# Designing a nanobody against a Rhodococcus LuxR family protein

The target is a regulatory LuxR family protein from Rhodococcus, possibly a single domain of it. The site is largely helical, with neighbouring loops, and mixes charged side chains with hydrophobic patches.

Target sequence: MTITLDSLTIPSDNQSITTARPAILELVRPNLSDREIEVLREWLMSDSKSSVAQRLFISTGTVNTHLSRIRDKYVLAERPASTKCELLVRAIQDRIVAIEEL

Starting nanobody (VHH) sequence: QLQLQESGPGLVKPSETLSLTCTVSGGSEYDFKSRWGWIRQPPGKGLEWIGHIYHSSYPYYNPSLENRVTISVDTSKNQFSLKLSSVTAADTAVYYCARRGFFSKGSDHRGQGTLVTVSS

Structure prediction before any mutation:
């Protein structure tokens, strides 16, 4: 028995397969504010939260508050990101940062 | 090639408002990665960031100056501005407008600077 690419898409409802390619693959994007995007970008391009705080003229506590809210929004989008590496993946997928910037 | 040019009065009286405009030419006008801001250098001292604004929406100001600083953006004219209220002689400095990068190493781009003297 030979399995083809067409046989890998055998749902019982053929209409669903042929009609909505881009919508099916679209990631749910969290609604991040401009301030949250700026903090996230600064964090992803920095070695430490203290550097982020210094450059943004805020406390490290405030940096942590912003990052916590960003993570909460990713949880709501069913794309949790508890580590910096996971946040980076999410940010690249959502075009918040480009790989070329890293 | 990105170019930044400061303009405004070179002499300001004490207690009045210092007002400068930066005109941006070249570069990418819609680059959301860019931050626009102001640096100053008082005579005999190092450079001090005054603040910056990201995407014309949320400014960050140096806490020592926060109560007196306003940075605003006019995207239709490719300009952003500084207002520093209630100036004293301590505010005499060379003022630079700048694009602030997200990279911590050497990504900032600043204009030529303009001397502003606070004197009666």
């Amino acid at each position: 028995m030979t399995i083809t690419l067409d046989s890998l898409t055998i749902p019982s409802d053929n209409q669903s397969i042929t009609t909505a390619r881009p919508a099916i693959l679209e990631l749910v994007r969290p609604n991040l504010s401009d301030r949250e995007i700026e903090v996230l970008r600064e964090w992803l391009m920095s070695d430490s939260k203290s550097s982020v705080a210094q450059r943004l003229f805020i406390s490290t506590g405030t940096v942590n508050t912003h990052l916590s809210r960003i993570r909460d929004k990713y949880v709501l989008a069913e794309r949790p990101a508890s580590t910096k590496c996971e946040l980076l993946v999410r940010a690249i997928q959502d075009r918040i940062v480009a790989i070329e910037e890293l | 090639q990105l170019q930044l040019q400061e303009s405004g009065p070179g002499l300001v009286k004490p207690s009045e408002t210092l007002s400068l405009t930066c005109t941006v030419s070249g570069g990418s006008e819609y680059d959301f990665k860019s931050r626009w801001g102001w640096i100053r250098q008082p005579p005999g001292k190092g450079l001090e960031w005054i603040g910056h604004i990201y995407h014309s929406s949320y400014p960050y100001y140096n806490p020592s100056l926060e109560n007196r600083v306003t940075i605003s953006v006019d995207t239709s004219k490719n300009q952003f501005s500084l207002k520093l209220s209630s100036v004293t002689a301590a505010d005499t400095a060379v003022y630079y407008c700048a694009r602030r990068g997200f990279f911590s190493k050497g990504s900032d781009h600043r204009g030529q600077g303009t001397l502003v003297t606070v004197s009666s």

All structures and binding effects here are computed, and none is measured. Residues are numbered sequentially along each chain, without an antibody numbering scheme. Each step makes substitutions in the binder and is compared with the parent sequence, the best design up to that point.

## Step 1: Y60W+F102Y

How is Y60W+F102Y predicted to change binding to the target?

Result: It erodes predicted binding, so the starting design remains the parent sequence.

Binder Y60, in CDR2, rests against target R35, E38, L56 and I58, while F102, in CDR3, lies against target E38, R41, E42 and M45. Both replacements add bulk, which may crowd these contacts, but the variant cannot be placed reliably on the target.

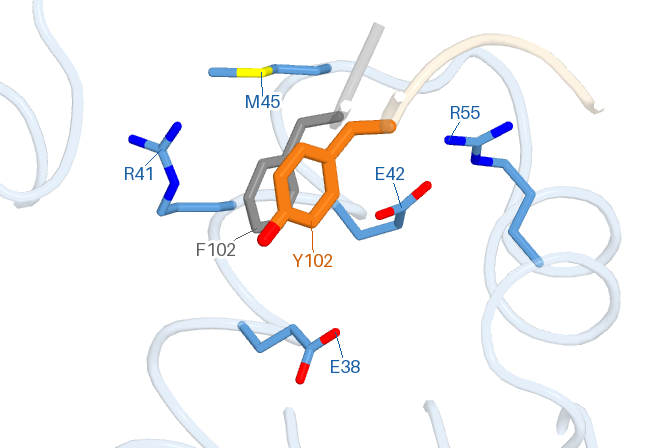
F102Y beside target E38, R41, E42 and M45, with the old side chain gray, the new one orange and target residues blue. The close-ups each come from a single predicted structure, whose polar contacts are dashed; some don't hold up in repeat predictions, and the text doesn't count them.

## Step 2: H52L+Y60H

Assume H52L+Y60H is introduced. Is binding predicted to drop?

Result: Yes, it is predicted to drop, and the pair is set aside.

In the parent sequence, CDR2 residue H52 hydrogen-bonds to target E38, which a leucine side chain cannot do. Histidine at 60 offers a smaller, more polar ring. Either could matter, though the new contacts are uncertain.

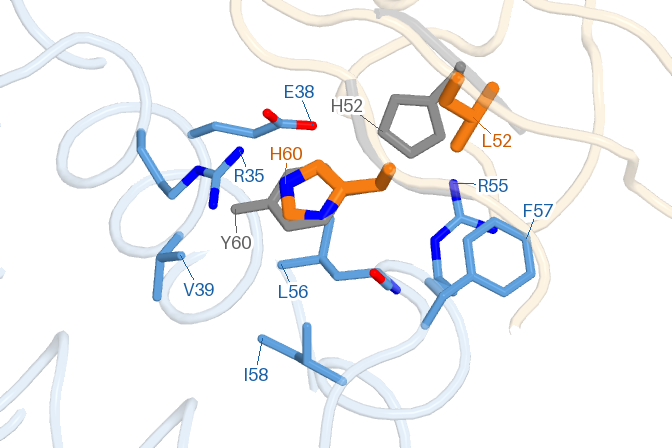
H52L+Y60H near target R35, E38, L56 and F57.

## Step 3: Y54Q+Y60I

Is predicted binding lower or higher after Y54Q+Y60I?

Result: Lower, so the parent sequence stands.

Binder Y54, in CDR2, lies across target D34 and E38. Replacing it along with Y60 removes two broad rings that plausibly help seat the loop on this helix. No dependable bound structure emerges.

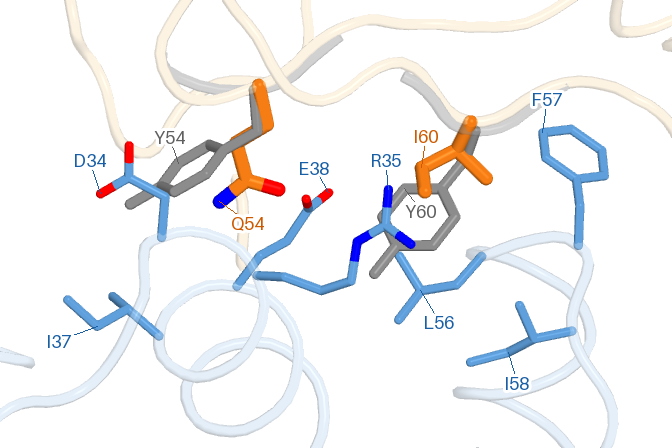
Y54Q+Y60I with target D34, R35, E38 and L56.

## Step 4: Y54I+S104K

What does Y54I+S104K do to modelled binding?

Result: It weakens modelled binding, and neither substitution is kept.

A branched side chain replaces the ring against target D34 and E38. Binder S104, in CDR3, only grazes target R55, where lysine might meet charge repulsion. Both explanations are tentative because the variant's placement is unresolved.

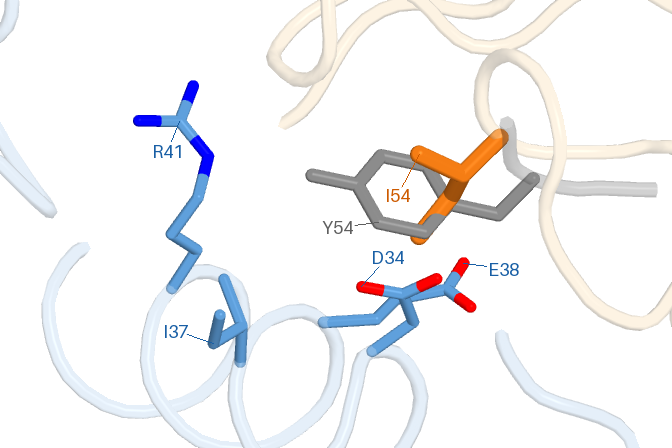
Y54I beside target D34, I37, E38 and R41.

## Step 5: K33W+S57N

Suppose K33W+S57N is made. Is binding expected to fall?

Result: Yes, it is expected to fall, leaving the parent sequence unchanged.

Binder K33, in CDR1, leans on target E101, and S57, in CDR2, hydrogen-bonds to target D34. Tryptophan removes a positive charge near acidic residues, and asparagine may not reproduce serine's bond geometry. Where either would settle is unclear.

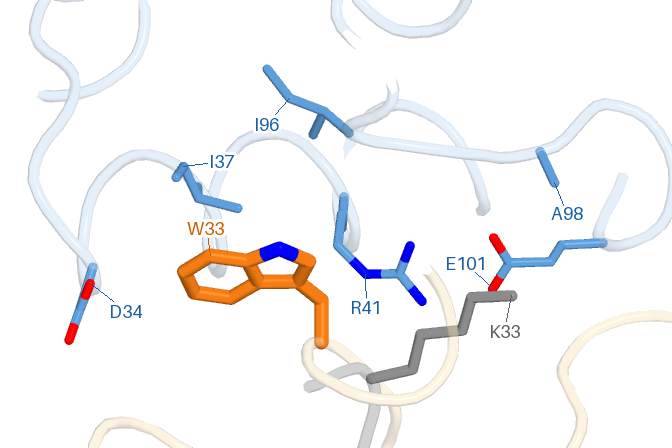
K33W among target D34, I37, R41 and E101.

## Step 6: Y61R+F102V

Does Y61R+F102V leave computed binding lower or higher?

Result: Lower, and the pair is dropped.

Binder Y61, in CDR2, just brushes target F57, whereas F102 spans target E38, R41, E42 and M45. Valine probably covers that surface poorly, but with paired substitutions and no trustworthy structure, the cause stays open.

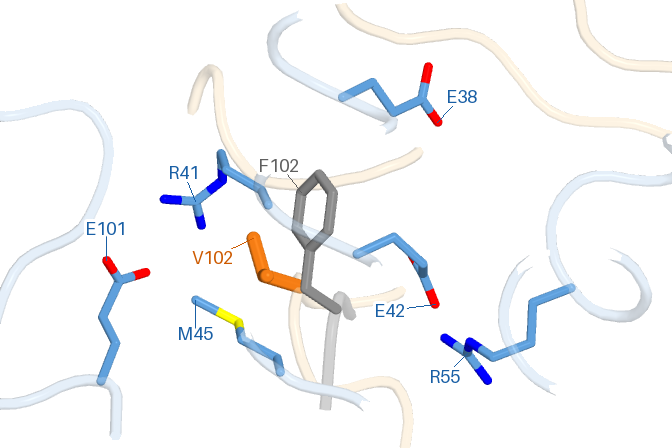
F102V facing target E38, R41, E42 and M45.

## Step 7: R35Y+Y60H

How is R35Y+Y60H expected to affect binding?

Result: It is expected to reduce binding, so the parent sequence stays.

The binder's R35, in CDR1, forms salt bridges with target E38 and E42, despite lying near the positive target R55. Neutral tyrosine cannot keep those bridges, and Y60H again shrinks a contacting ring. The variant has no convincing bound arrangement.

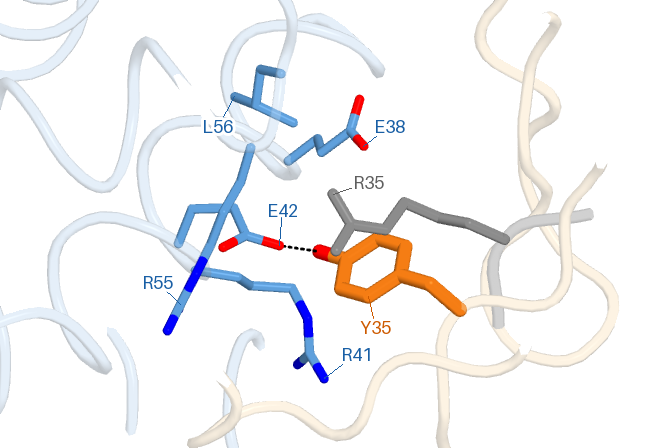
Binder R35Y near target E38, E42 and R55.

## Step 8: D31R+F103H

Assume D31R+F103H is introduced. Is binding predicted to drop?

Result: No, it is predicted to rise, and this variant becomes the parent sequence.

In CDR1, D31 has no lasting contact, while R31 reaches target I3. In CDR3, F103 only skims target R55 and E101, while H103 rests on target M45 and hydrogen-bonds to the backbone of target E101. Histidine may suit this spot because it combines a flat ring with polar nitrogens.

The binder also shifts, adding hydrogen bonds from its S56 to target D34 and from its Y58 backbone to target R35. Neither substitution can be credited alone.

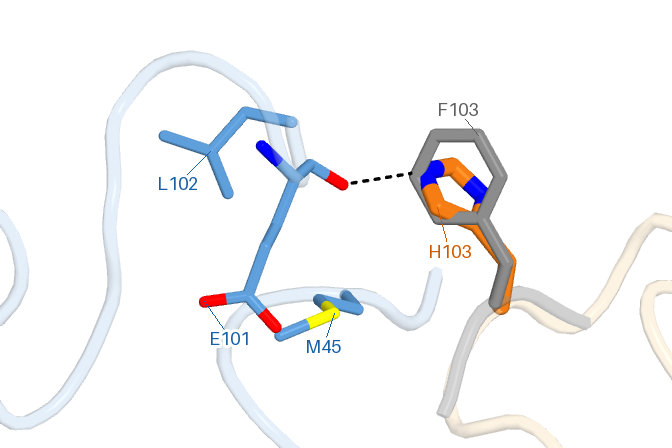
F103H beside target M45, E101 and L102.

## Step 9: E29Y+W36V

Is predicted binding lower or higher after E29Y+W36V?

Result: Much lower, so the step 8 design remains the parent sequence.

Both positions lie in CDR1. E29 makes no consistent contact, but W36 meets target L5. Much smaller valine could lose that contact or disturb the nanobody's own packing, although the modelled complex is too uncertain to tell.

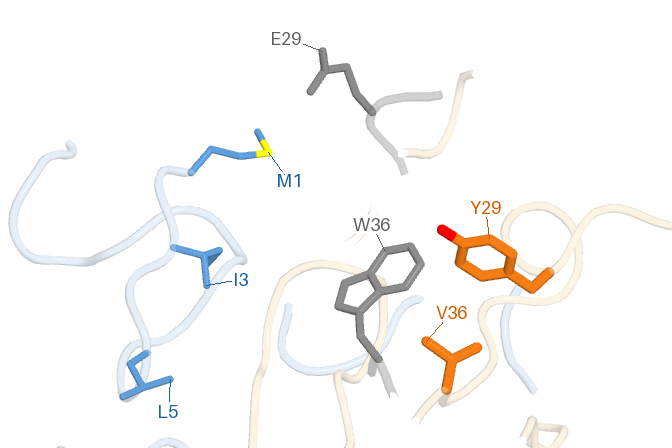
E29Y+W36V with target M1, I3 and L5.

## Step 10: G27K+Y58G

How is G27K+Y58G predicted to change binding?

Result: It greatly boosts predicted binding, and both substitutions join D31R+F103H in the parent sequence.

Local contacts do not explain the gain. Binder G27, in CDR1, grazes target I3, and Y58, in CDR2, meets target R35 through packing and a backbone hydrogen bond. Neither replacement holds a steady contact.

Elsewhere, binder Y30 gains a hydrogen bond to target R41, and binder F32 settles against target V97 and A98. Binder H55 and S56 lose their packing and hydrogen bond, respectively, with target D34, and binder Y60 leaves target E38. One reading is that a looser CDR2 lets CDR1 seat better, though the two substitutions' roles cannot be separated.

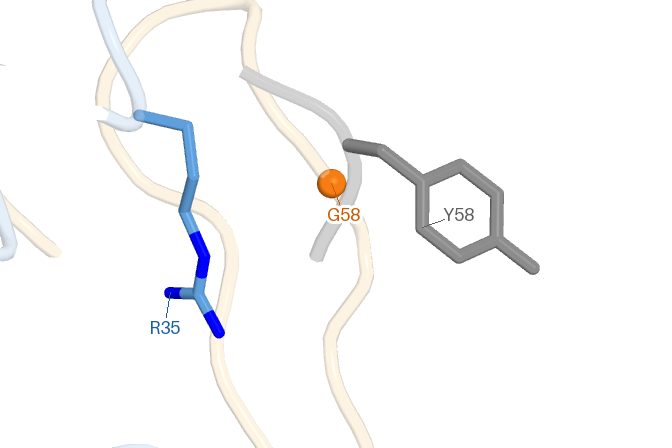
Y58G beside target R35.

## Step 11: Y54F+S57R

Suppose Y54F+S57R is made. Is binding expected to fall?

Result: Yes, it is expected to fall sharply, and the step 10 design stays the parent sequence.

Binder Y54 covers target D34 and E38, but F54 keeps only E38. Binder S57 lightly touches target D34 and R35, whereas R57 presses against D34, as binder H55 now does. Binder Y30 also loses its hydrogen bond to target R41. The added packing apparently fails to offset these losses.

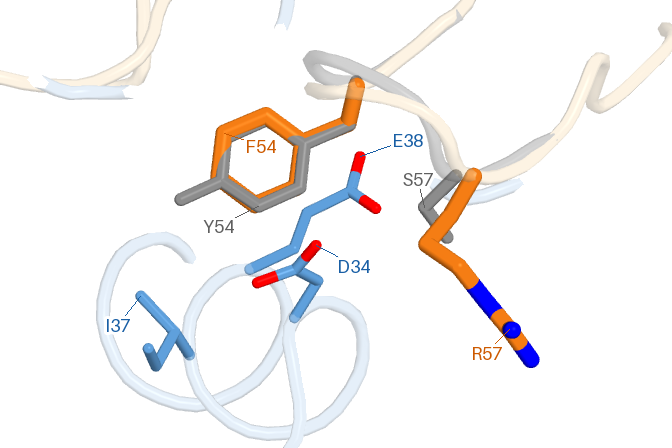
Y54F+S57R near target D34, I37 and E38.

## Step 12: Y30F+S57Y

Does Y30F+S57Y leave computed binding lower or higher?

Result: Far lower, so neither is carried forward.

Lacking tyrosine's hydroxyl, binder F30 gives up the hydrogen bond to target R41 and lies against target L8. Binder Y57 turns serine's glancing contact with target R35 into packing, while binder W49 and H52 come away from target F57. Losses on both sides of the site may contribute.

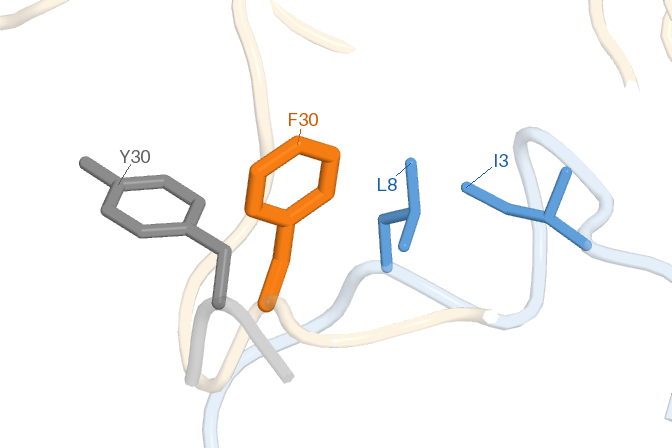
Y30F with target I3 and L8.

## Step 13: Y61I+F102H

What does Y61I+F102H do to modelled binding?

Result: It severely erodes modelled binding, and the parent sequence stands.

Binder Y61 has only marginal contact with target F57. Histidine at 102 keeps a ring, but a more polar one that may pack less well on target M45 and the carbon stretches of E38, R41 and E42. The variant's own contacts cannot be established.

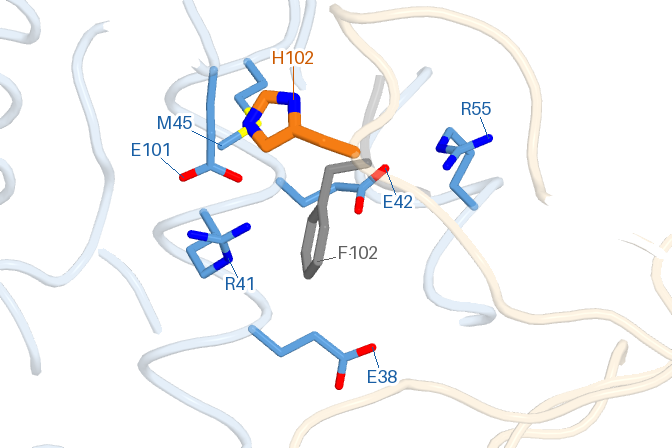
F102H facing target E38, R41, E42 and M45.

## Step 14: F32H+F102Y

If F32H+F102Y is introduced, is binding predicted to drop?

Result: Yes, a steep drop is predicted, and the pair is set aside.

Binder F32, in CDR1, nestles among target R41, V97, A98 and E101, while F102 covers the patch around target M45. Both substitutions bring in polar groups, which can be costly to bury without partners. No reliable structure is available to check this.

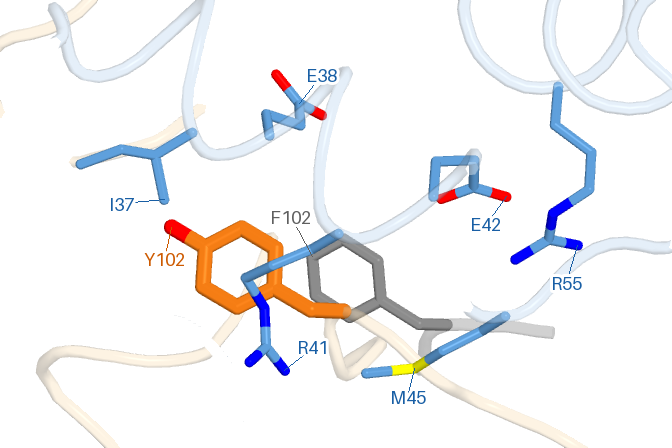
F102Y beside target E38, R41, E42 and M45.

## Step 15: F32V+R100L

Is predicted binding lower or higher after F32V+R100L?

Result: Much lower, leaving the parent sequence unchanged.

Valine may be too short to match F32's reach to target V97 and A98. Binder R100, in CDR3, lies along target R55 and hydrogen-bonds to its backbone despite their like charges. Leucine removes that repulsion but cannot supply the bond. How the variant would sit is unresolved.

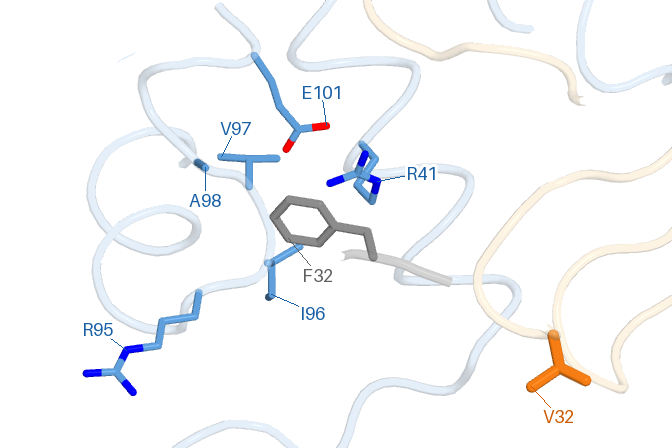
F32V among target R41, V97, A98 and E101.

## Step 16: F32Y+F102K

How is F32Y+F102K expected to affect binding?

Result: It is expected to weaken binding greatly, so neither substitution is kept.

Tyrosine adds a hydroxyl to the ring that meets target V97 and A98. Lysine at 102 could in principle pair with target E38 or E42, but it sacrifices flat packing and brings positive charge near target R41. The modelled placement is too doubtful to separate these effects.

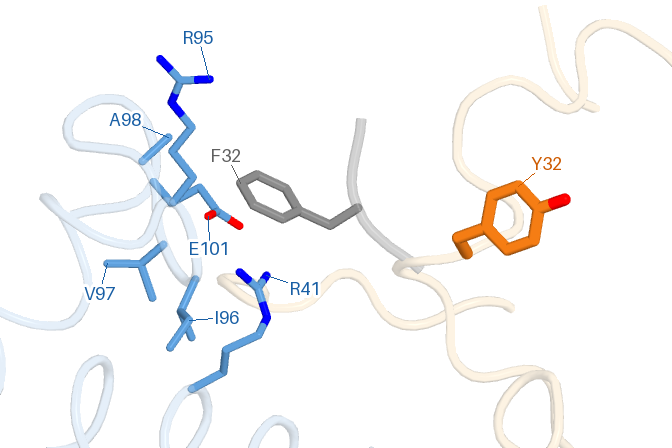
F32Y near target R41, V97, A98 and E101.

## Step 17: R100N+G101Y

Assume R100N+G101Y is made. Is binding predicted to fall?

Result: Yes, a large fall is predicted, and the parent sequence stays.

Both CDR3 residues hydrogen-bond to target R55, R100 to its backbone and G101 through the binder's own backbone. Asparagine may fall short, and tyrosine may prevent a loop shape that glycine allows. The variant finds no well-defined position.

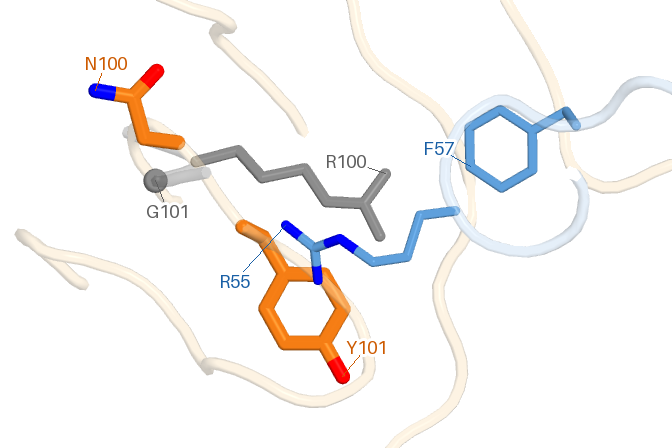
R100N+G101Y beside target R55 and F57.

## Step 18: S56D+F102S

Does S56D+F102S leave computed binding lower or higher?

Result: Far lower, and the pair is dropped.

Binder S56, in CDR2, skims target D34, so aspartate risks repulsion there. Serine at 102 removes the ring that covers target E38, R41, E42 and M45. Without a dependable structure, both remain plausible causes.

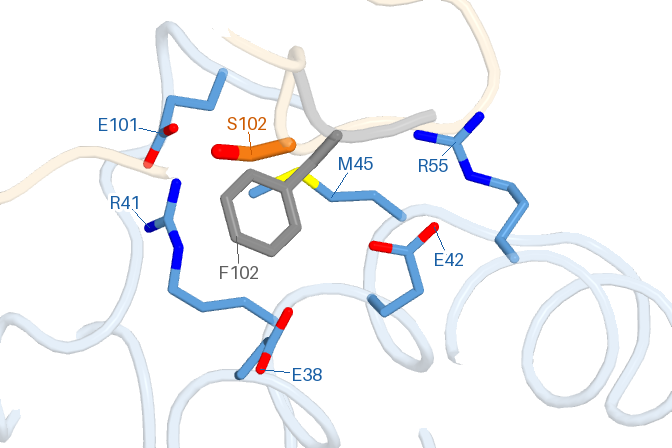
F102S facing target E38, R41, E42 and M45.

## The design with G27K+D31R+Y58G+F103H

The best design overall is the step 10 variant. It has a confidently modelled interface and is predicted to bind far better than the start.

Final sequence: QLQLQESGPGLVKPSETLSLTCTVSGKSEYRFKSRWGWIRQPPGKGLEWIGHIYHSSGPYYNPSLENRVTISVDTSKNQFSLKLSSVTAADTAVYYCARRGFHSKGSDHRGQGTLVTVSS

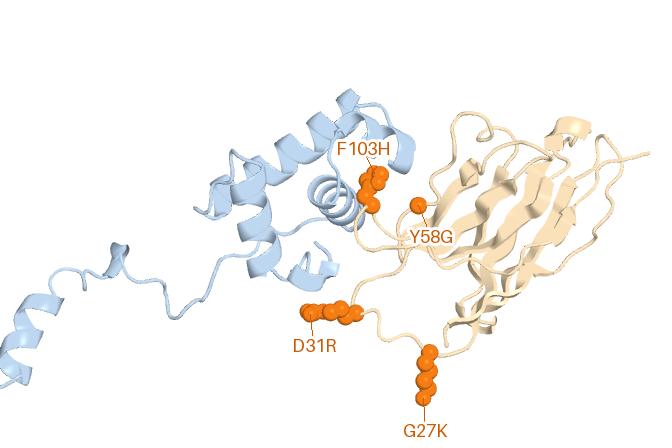
The whole complex, with the target pale blue, the binder pale orange and the side chains changed by G27K+D31R+Y58G+F103H as orange spheres.

## What this target wants from a binder

The predictions favor phenylalanine at two binder positions: F102 against target E38, R41, E42 and M45, and F32 against target R41, V97, A98 and E101. Binder Y54 and Y60 add rings along the helix bearing target D34, R35 and E38. Binder H52 and framework residues W49, N62 and P63 gather around target F57.

Around this packing, they favor positive and hydrogen-bonding side chains. Binder K33 pairs with target D34, and binder R35 with target E38 and E42. Binder Y30 hydrogen-bonds to target R41, H52 to target E38, and R100 and G101 to target R55. Binder H103 rests on target M45.

They favor D31R+F103H and G27K+Y58G as pairs. They disfavor variants that shrink or add polarity to F32 or F102, replace Y30, Y54 or Y60, enlarge S57, or remove the polar links to target E38 and R55. Because every substitution comes with a partner, these preferences for individual positions remain inferences.